The target is a bacterial protein with an OmpR/PhoB-type domain, a fold commonly used to bind DNA.

Target sequence: MLEISLHRPDRIIFEGKEVKVTTIGFSLLYLLAQHRGQVVSYKDILKKLWKDEDVAIYTQINYHICRIRKDISKAINNKSRYVKKIRIIFKTVPGRGLMLDIKEKELETNF

Starting binder, a 74-residue minibinder: SKKEEKKLVKKMQKVFQDYEKEADEFVDKVEEEGKNTLSEKEKKKLMDKFLDRADNKFEKQYKDFERKMKKLKQ

Modelled complex:
Amino acid sequence: MLEISLHRPDRIIFEGKEVKVTTIGFSLLYLLAQHRGQVVSYKDILKKLWKDEDVAIYTQINYHICRIRKDISKAINNKSRYVKKIRIIFKTVPGRGLMLDIKEKELETNF
Amino acid sequence: SKKEEKKLVKKMQKVFQDYEKEADEFVDKVEEEGKNTLSEKEKKKLMDKFLDRADNKFEKQYKDFERKMKKLKQ
């Protein structure tokens, strides 16, 4: 269960645990949640979250998703049970973009 | 120069792809072997050790990339 609420834009909730995120991290997750199960291209992420189309920013996007996964893993006591699930849900699609690959009933949004 | 910037970006993209592949392969290997031979506690120890090392290495490589890009854009 992943919960994303605009009323608390400095954190998400994963499996009942609060995970603090940066402003960009939250905005990235909010964008991916709006397109749950669909790849959001690096180009579209740049346009929505950065006003600069510098290709160096693609590496920043990848850094942010890695940071989000790491922060979630730290909040969970049972890493071995969830680590693969986290990597599947917060998915990178090589050469294309990012996807929040989670079932609708496992995602709660309050926008 | 733009040529040097593109070279650094391409290198960092490769670093990211290698990091992703190594992490995925390790996780799959531990889960496959764990079916038969590892307790949940042993899996946790292996996952914690490997992922912490891999994540820290990637973060250092990314910070180094950022520093080099700033120097090129001066």
């Amino acid at each position: 269960m992943l919960e994303i609420s605009l009323h608390r834009p400095d954190r998400i909730i994963f499996e009942g645990k609060e995970v603090k995120v940066t402003t960009i991290g939250f905005s990235l997750l909010y964008l991916l949640a709006q397109h749950r199960g669909q790849v959001v291209s690096y180009k579209d992420i740049l346009k929505k979250l950065w006003k600069d189309e510098d290709v160096a920013i693609y590496t920043q996007i990848n850094y942010h998703i890695c940071r989000i996964r790491k922060d979630i893993s730290k909040a969970i006591n049972n890493k071995s049970r969830y680590v693969k699930k986290i990597r599947i849900i917060f998915k990178t699609v090589p050469g294309r973009g990012l996807m929040l690959d989670i079932k609708e009933k496992e995602l709660e949004t309050n926008f | 120069s733009k040529k040097e910037e593109k070279k650094l970006v391409k290198k960092m993209q490769k670093v990211f792809q290698d990091y992703e592949k190594e992490a995925d392969e390790f996780v799959d290997k531990v889960e496959e072997e764990g079916k038969n031979t590892l307790s949940e506690k042993e899996k946790k120890k292996l996952m914690d050790k490997f992922l912490d090392r891999a994540d820290n290495k990637f973060e250092k490589q990314y910070k180094d990339f950022e520093r080099k890009m700033k120097k090129l854009k001066q």

The site is largely helical. It runs from the target's Asp54 and Ala56 past Thr59, Tyr63 and Cys66 to a basic region that includes Arg67, Arg69, Lys70, Lys84 and Arg87, with Thr92 on a strand alongside. The binder lays two helices against it. All structures and binding changes here are a computational model's predictions, not observations.

Each mutant is compared with the parent sequence, meaning the best design so far. Substitutions are always in the binder.

## Mutant 1

Q: The binder's Val27 and Glu31 rest against the target's Lys84, Glu31 also forming a salt bridge, and its Phe65 touches the target's Thr59. Is V27S/E31K/F65Y predicted to bind more strongly or more weakly than the parent sequence?

A: Much more weakly, and it is dropped. No reliable pose emerges. Placing a lysine beside Lys84 and losing valine's nonpolar surface could both hurt, but the substitutions cannot be judged separately.

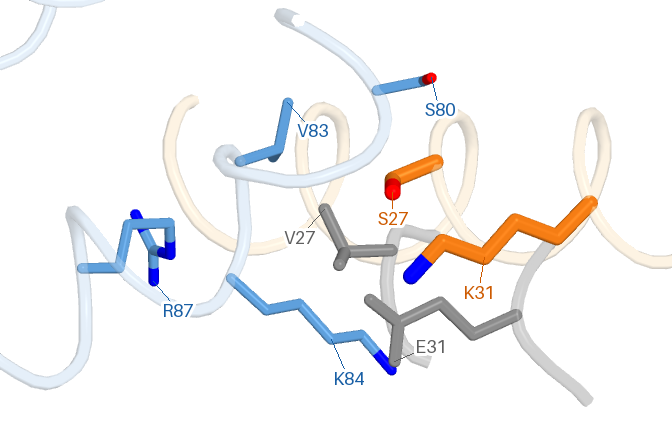
V27S and E31K near the target's Ser80, Val83, Lys84 and Arg87, with old side chains gray, new ones orange and target residues blue. Only one of the repeated predictions is pictured each time, with dashes for its possible hydrogen bonds; the text goes by what most predictions agree on, which may be fewer bonds.

## Mutant 2

Q: Val9, on the binder's first helix, touches the target's Ala56. What does V9I do to predicted target engagement?

A: Probably nothing, so the parent sequence stays. Isoleucine keeps the Ala56 contact, and its extra carbon finds no new partner. Elsewhere, the binder's Lys73 loses its salt bridge to the target's Asp54.

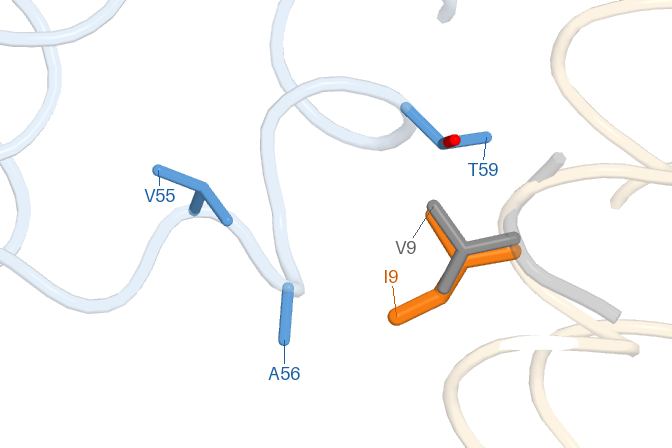
V9I beside the target's Val55, Ala56 and Thr59.

## Mutant 3

Q: The binder's Glu32 has no lasting target contact, while Tyr62, on its second helix, lies against the target's Thr59, Gln60 and Tyr63. Is E32D/Y62F expected to be a poorer binder than the parent sequence?

A: No, a better one, and it becomes the parent sequence. Phe62 keeps the same neighbours, and Asp32 makes no steady contact here. The ring may be more comfortable without a hydroxyl to bury, though neither substitution is tested alone.

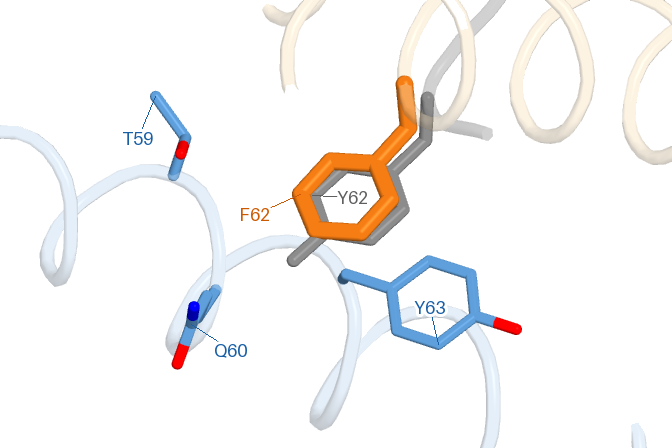
Y62F with the target's Thr59, Gln60 and Tyr63.

## Mutant 4

Q: Asp55, on the binder's second helix, leans on the target's Lys70. Is D55E a stronger or weaker binder in the model?

A: Neither: it is about on par, and is not kept. Glutamate also touches only Lys70, so a longer side chain with the same charge seems to add nothing.

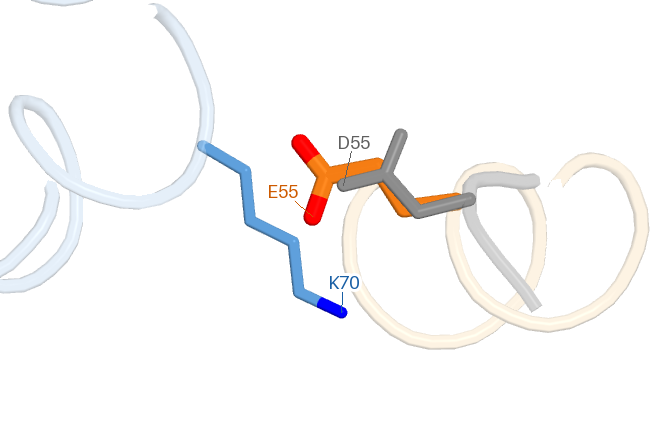
D55E next to the target's Lys70.

## Mutant 5

Q: Lys73, near the binder's C-terminus, forms a salt bridge with the target's Asp54. Predict the consequence of K73R for target engagement.

A: Probably stronger engagement, and Arg73 joins the parent sequence. The salt bridge remains, with no new partner. Arginine's flat guanidinium group can offer a carboxylate paired hydrogen bonds, which may make the pairing steadier.

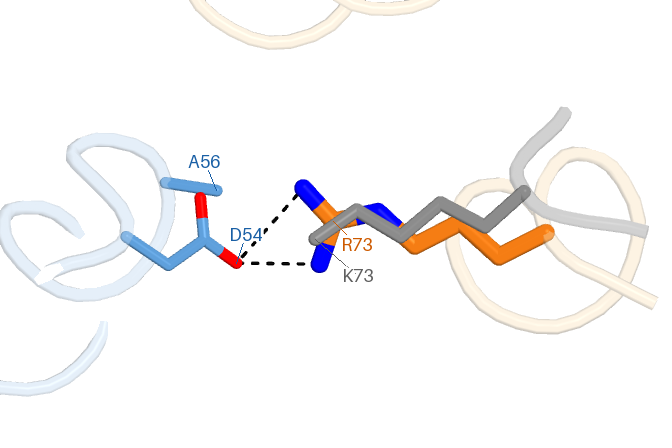
K73R near the target's Asp54 and Ala56.

## Mutant 6

Q: Glu20, on the binder's first helix, forms salt bridges with the target's Arg69 and Arg87, a backbone hydrogen bond with Arg87 and a hydrogen bond with Thr92. Is E20Q predicted to be a poorer binder?

A: Yes, and it is set aside. Gln20 hydrogen-bonds to the arginines, but the salt bridges and the Thr92 bond disappear, while the binder's Val27 gains contact with Arg87. Since glutamine is nearly the same shape as glutamate, the missing charge is the likely cause.

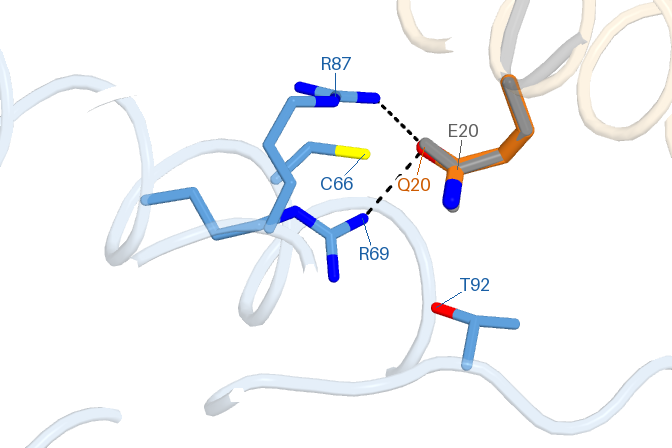
E20Q among the target's Cys66, Arg69, Arg87 and Thr92.

## Mutant 7

Q: The binder's Ala23, a helical turn from Glu20, only grazes the target's Arg87. Is A23D expected to bind more strongly or more weakly?

A: More weakly, so alanine stays. Asp23 does form a salt bridge with Arg87, but Glu20 loses its bonds to that arginine, and the binder's Glu59 loses its bridge to the target's Lys70. New packing of binder Glu20 on Thr92 and Leu51 on Asn78 does not compensate. The added acid appears to compete with Glu20 for a partner already in use.

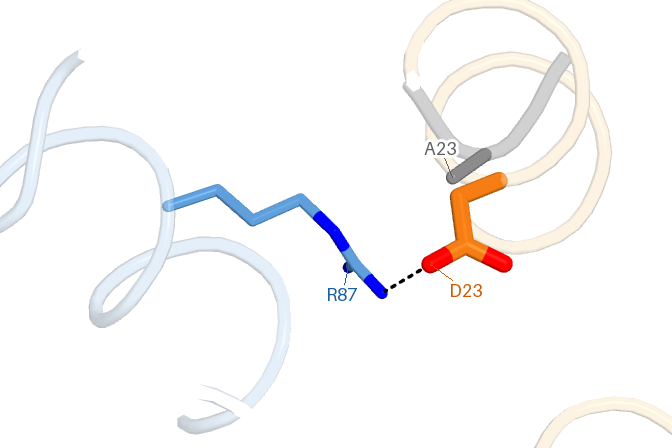
A23D beside the target's Arg87.

## Mutant 8

Q: The binder's Glu20 still links the target's Arg69, Arg87 and Thr92. How does E20Y affect predicted engagement?

A: It is probably far weaker, and the parent sequence stands. Tyr20 lies against Cys66, Arg69 and Thr92 and hydrogen-bonds to Arg69, but lets go of Arg87. Elsewhere, the binder's Asp52 gains a bridge to the target's Lys74, while its Lys43 leaves Ser80 and its Glu59 unpairs from Lys70. As with glutamine, a neutral residue seems a poor match for the arginines, and the ring's bulk may add to the cost.

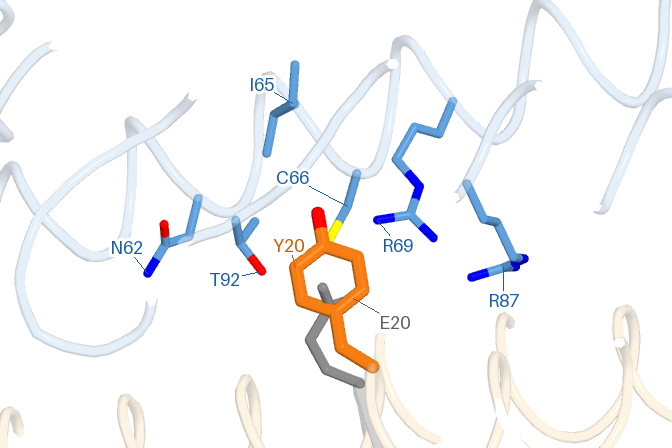
E20Y with the target's Cys66, Arg69, Arg87 and Thr92.

## Mutant 9

Q: The binder's Phe16 covers the target's Asn62, Cys66 and Thr92, Phe58 meets Tyr63 and Cys66, and Phe62 meets Thr59, Gln60 and Tyr63. Is F16H/F58Y/F62E a poorer binder in the model?

A: Yes, far poorer, and it is discarded. His16 hydrogen-bonds to Asn62 but leaves Cys66, Glu62 hydrogen-bonds to Thr59 but leaves Gln60, and Tyr58 keeps the old contacts. The binder's Glu59 also loses its bridges to Arg67 and Lys70. The new hydrogen bonds probably cannot repay the lost nonpolar packing, though no single substitution can be blamed.

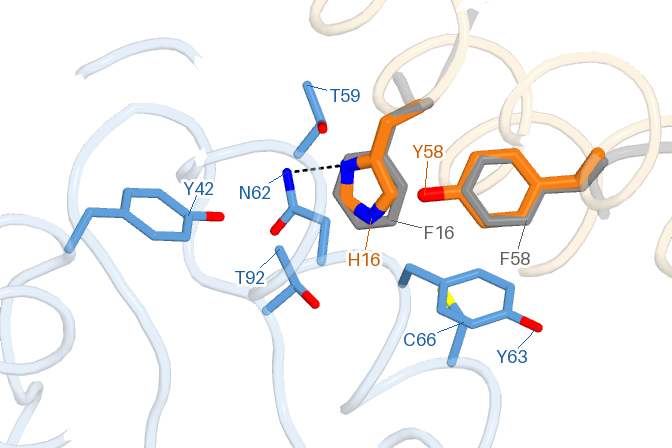
F16H and F58Y near the target's Asn62, Tyr63, Cys66 and Thr92.

## Mutant 10

Q: On the binder's second helix, Glu40 hydrogen-bonds to the target's Ser80, and Lys63 just brushes the target's Tyr63. Is E40K/K63P predicted to be stronger or weaker?

A: Much weaker, and it is not kept. Neither new residue holds a target contact. The binder's Glu20 loses its bond to Thr92, and its Leu51 shifts from Val83 to Asn78. Proline may distort the helix, and Lys40 brings positive charge toward a basic region. Either could contribute.

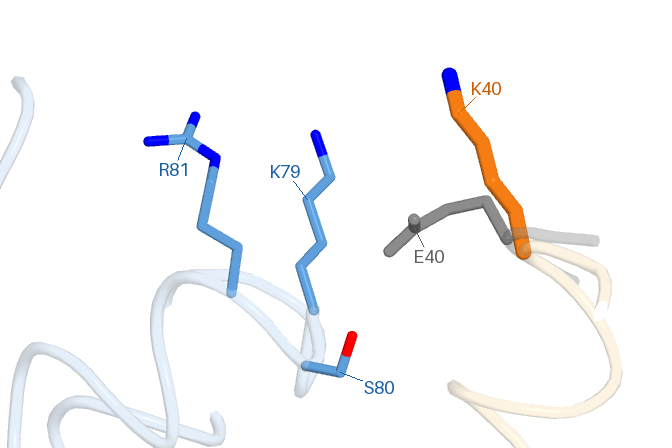
E40K near the target's Lys79, Ser80 and Arg81.

## Mutant 11

Q: Asp28, on the binder's first helix, forms a salt bridge with the target's Lys84. Predict the consequence of D28E for engagement.

A: Probably no change, so Asp28 remains. Glutamate makes the same bridge, presumably because the flexible lysine can reach an acid of either length.

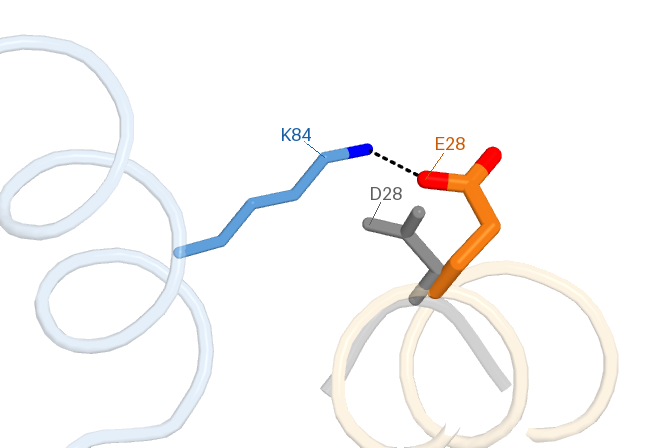
D28E beside the target's Lys84.

## Mutant 12

Q: The binder's Phe16 sits on the target's Asn62, Cys66 and Thr92, and its Phe62 on Thr59, Gln60 and Tyr63. Is F16P/F62L expected to be a poorer binder?

A: Yes, by a wide margin, and it is dropped. The model cannot place it with confidence. Aromatic surface is lost from both helices, and proline lacks the backbone NH that a helix needs. Whether Leu62 alone would be tolerated remains open.

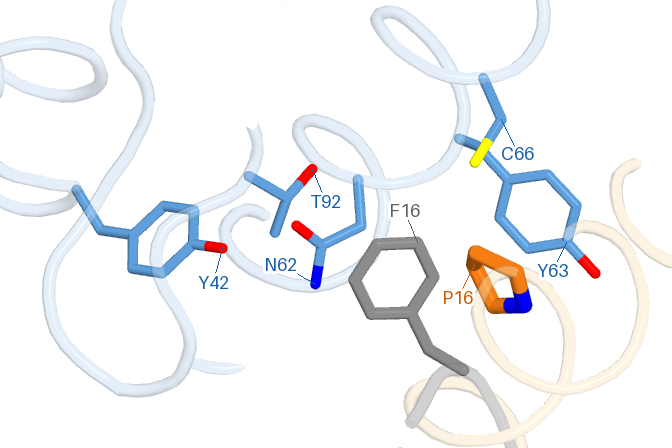
F16P with the target's Asn62, Tyr63, Cys66 and Thr92.

## Mutant 13

Q: In the current parent sequence, Asp24 bridges to the target's Arg87, Glu31 hydrogen-bonds to Ser80 and touches Lys84, and Asp32 now bridges to Lys84. Is D24E/E31Y/D32H predicted to bind more strongly or more weakly?

A: Far more weakly, so nothing is carried forward. Glu24 and His32 hardly reach their former partners, and Tyr31 rests on Ser80 and Val83 without the hydrogen bond. The binder's Lys43 and Met47 leave Ser80, and Glu20 loses its backbone bond to Arg87. Together the substitutions seem to loosen the polar network at this end of the site.

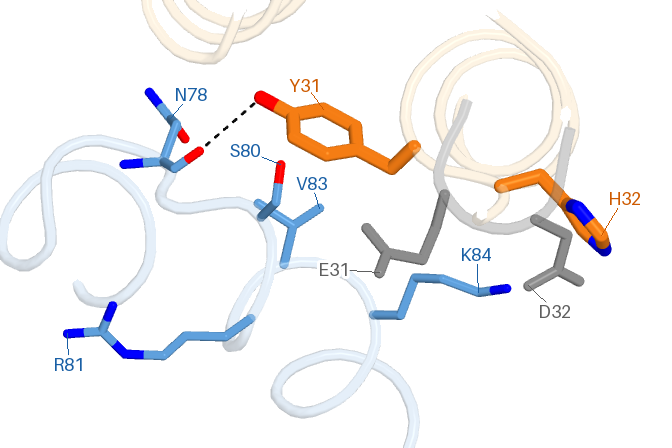
E31Y and D32H near the target's Ser80, Arg81, Val83 and Lys84.

## Mutant 14

Q: Met12, on the binder's first helix, packs against the target's Thr59. What is the expected effect of M12T on engagement?

A: Probably weaker engagement, so methionine stays. Thr12 still touches Thr59, but the binder's Phe16 and Glu20 lose their packing and hydrogen bond, respectively, with Thr92. Its Val9, Val27 and Glu31 pick up the target's Val55, Arg87 and Arg81 backbone. Short, branched threonine may fill the space less well and let the helix shift.

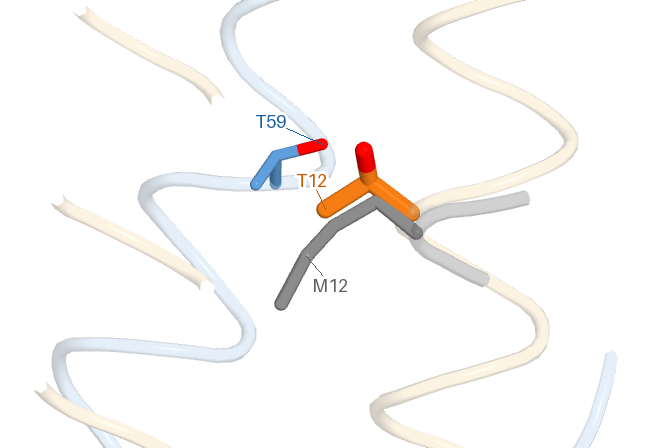
M12T next to the target's Thr59.

## Mutant 15

Q: The binder's Glu59 hydrogen-bonds to the target's Tyr63 and bridges to Arg67 and Lys70, while its Phe62 lies on Thr59, Gln60 and Tyr63. Is E59R/F62E predicted to be a poorer binder?

A: Yes, much poorer, and it is discarded. There is no dependable pose to read contacts from. Arg59 would face like charges, and Glu62 would replace a packing ring with an acid, so either may be at fault.

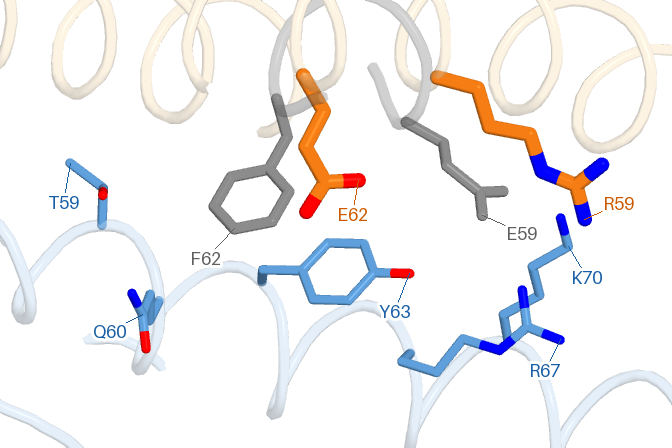
E59R and F62E, laid onto the parent sequence's pose, with the target's Thr59, Gln60, Tyr63, Arg67 and Lys70.

## Mutant 16

Q: The binder's Asp55 touches only the target's Lys70. Is D55W a stronger or weaker binder in the model?

A: Stronger, and it becomes the parent sequence. Trp55 spreads across Tyr63, Cys66, Arg67 and Lys70. The gain comes even though the binder's Glu59 loses its bridges to Arg67 and Lys70. The broad indole probably covers nonpolar surface, including the stems of those basic side chains, that neither aspartate nor glutamate could.

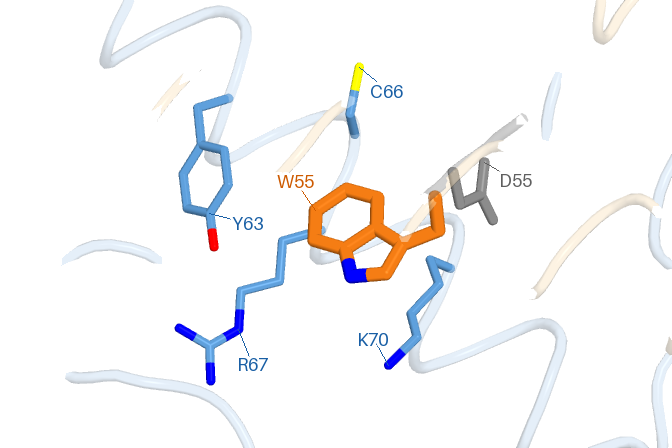
D55W with the target's Tyr63, Cys66, Arg67 and Lys70.

## Mutant 17

Q: With Trp55 now in the binder, its Val9 still touches the target's Ala56. Predict the consequence of V9I in this background.

A: Probably no change in engagement, and valine is retained. Isoleucine again meets only Ala56, suggesting that this edge of the site does not reward a little more bulk.

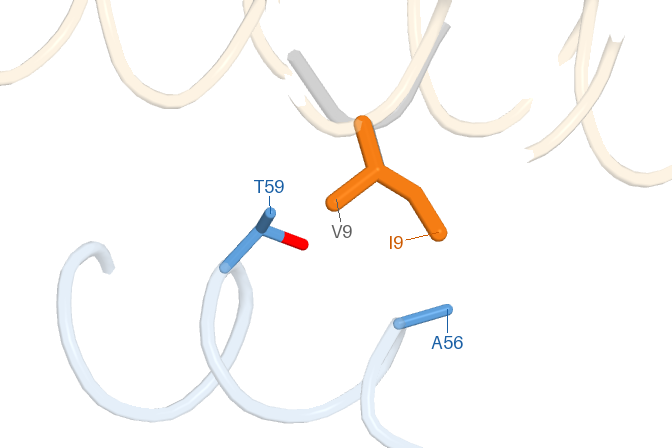
V9I beside the target's Ala56 and Thr59.

## Mutant 18

Q: The binder's Asp28 bridges to the target's Lys84, Lys49 has no lasting target contact, and Phe58 meets Tyr63 and Cys66. Is D28N/K49E/F58Y expected to be a poorer binder?

A: No, a better one, and all three substitutions are kept. Asn28 only skims Lys84, Glu49 stays clear of the target, and Tyr58 packs as phenylalanine did. The binder's Asp52 gains a salt bridge to the target's Lys74, which may help, but the contacts do not single out a cause. Tyr58 also appears in mutant 9, so the other substitutions there look the likelier culprits.

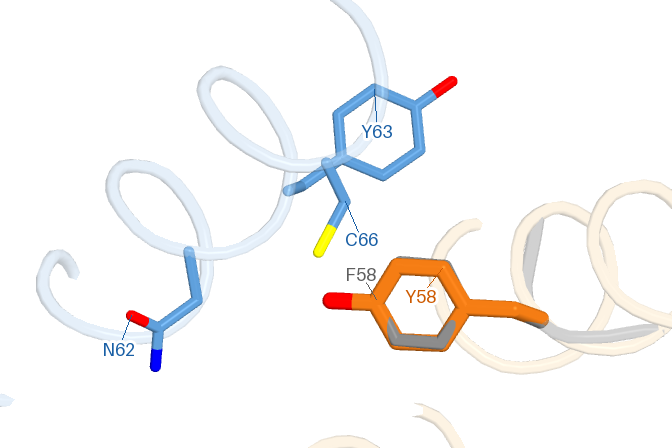
F58Y near the target's Asn62, Tyr63 and Cys66.

## The resulting design

Mutant 18 is the best design overall, carrying D28N/E32D/K49E/D55W/F58Y/Y62F/K73R. It has a confidently modelled interface and is predicted to bind far better than the starting binder.

Final sequence: SKKEEKKLVKKMQKVFQDYEKEADEFVNKVEDEGKNTLSEKEKKKLMDEFLDRAWNKYEKQFKDFERKMKKLRQ

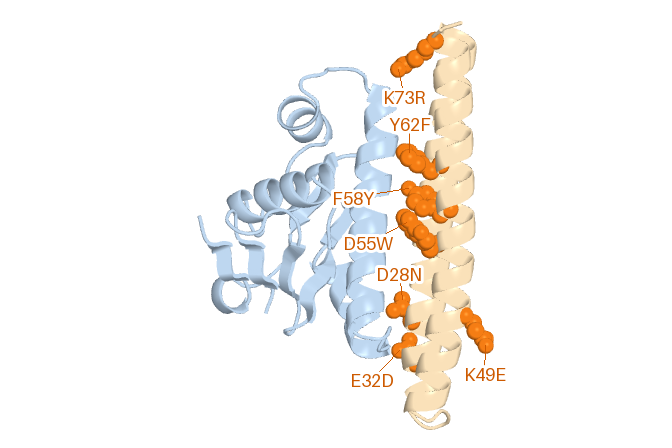
The whole final complex, with the target pale blue, the binder pale orange and side chains that differ from the start as orange spheres.

## What this target wants

The predictions favor an aromatic centre over the target's Thr59, Tyr63 and Cys66, supplied by the binder's Phe16, Trp55, Tyr58 and Phe62, with a long nonpolar Met12 alongside. The evidence is direct for Trp55 and Met12, while the other rings are changed only in combinations.

Around that centre, they favor well-placed charges: glutamate at binder position 20 for the target's Arg69 and Arg87, and arginine at 73 for Asp54. Asp24 and Glu31 seem worth keeping, also on the evidence of combined substitutions. Position 9 accepts valine or isoleucine, and the salt bridges from positions 28 and 59 appear dispensable.

They disfavor neutralizing Glu20, crowding it with an acid at 23, or swapping Met12 for threonine. Less certainly, they argue against helical prolines, positive charges facing the target's basic residues, and trading the rings at 16 and 62 for smaller or more polar side chains.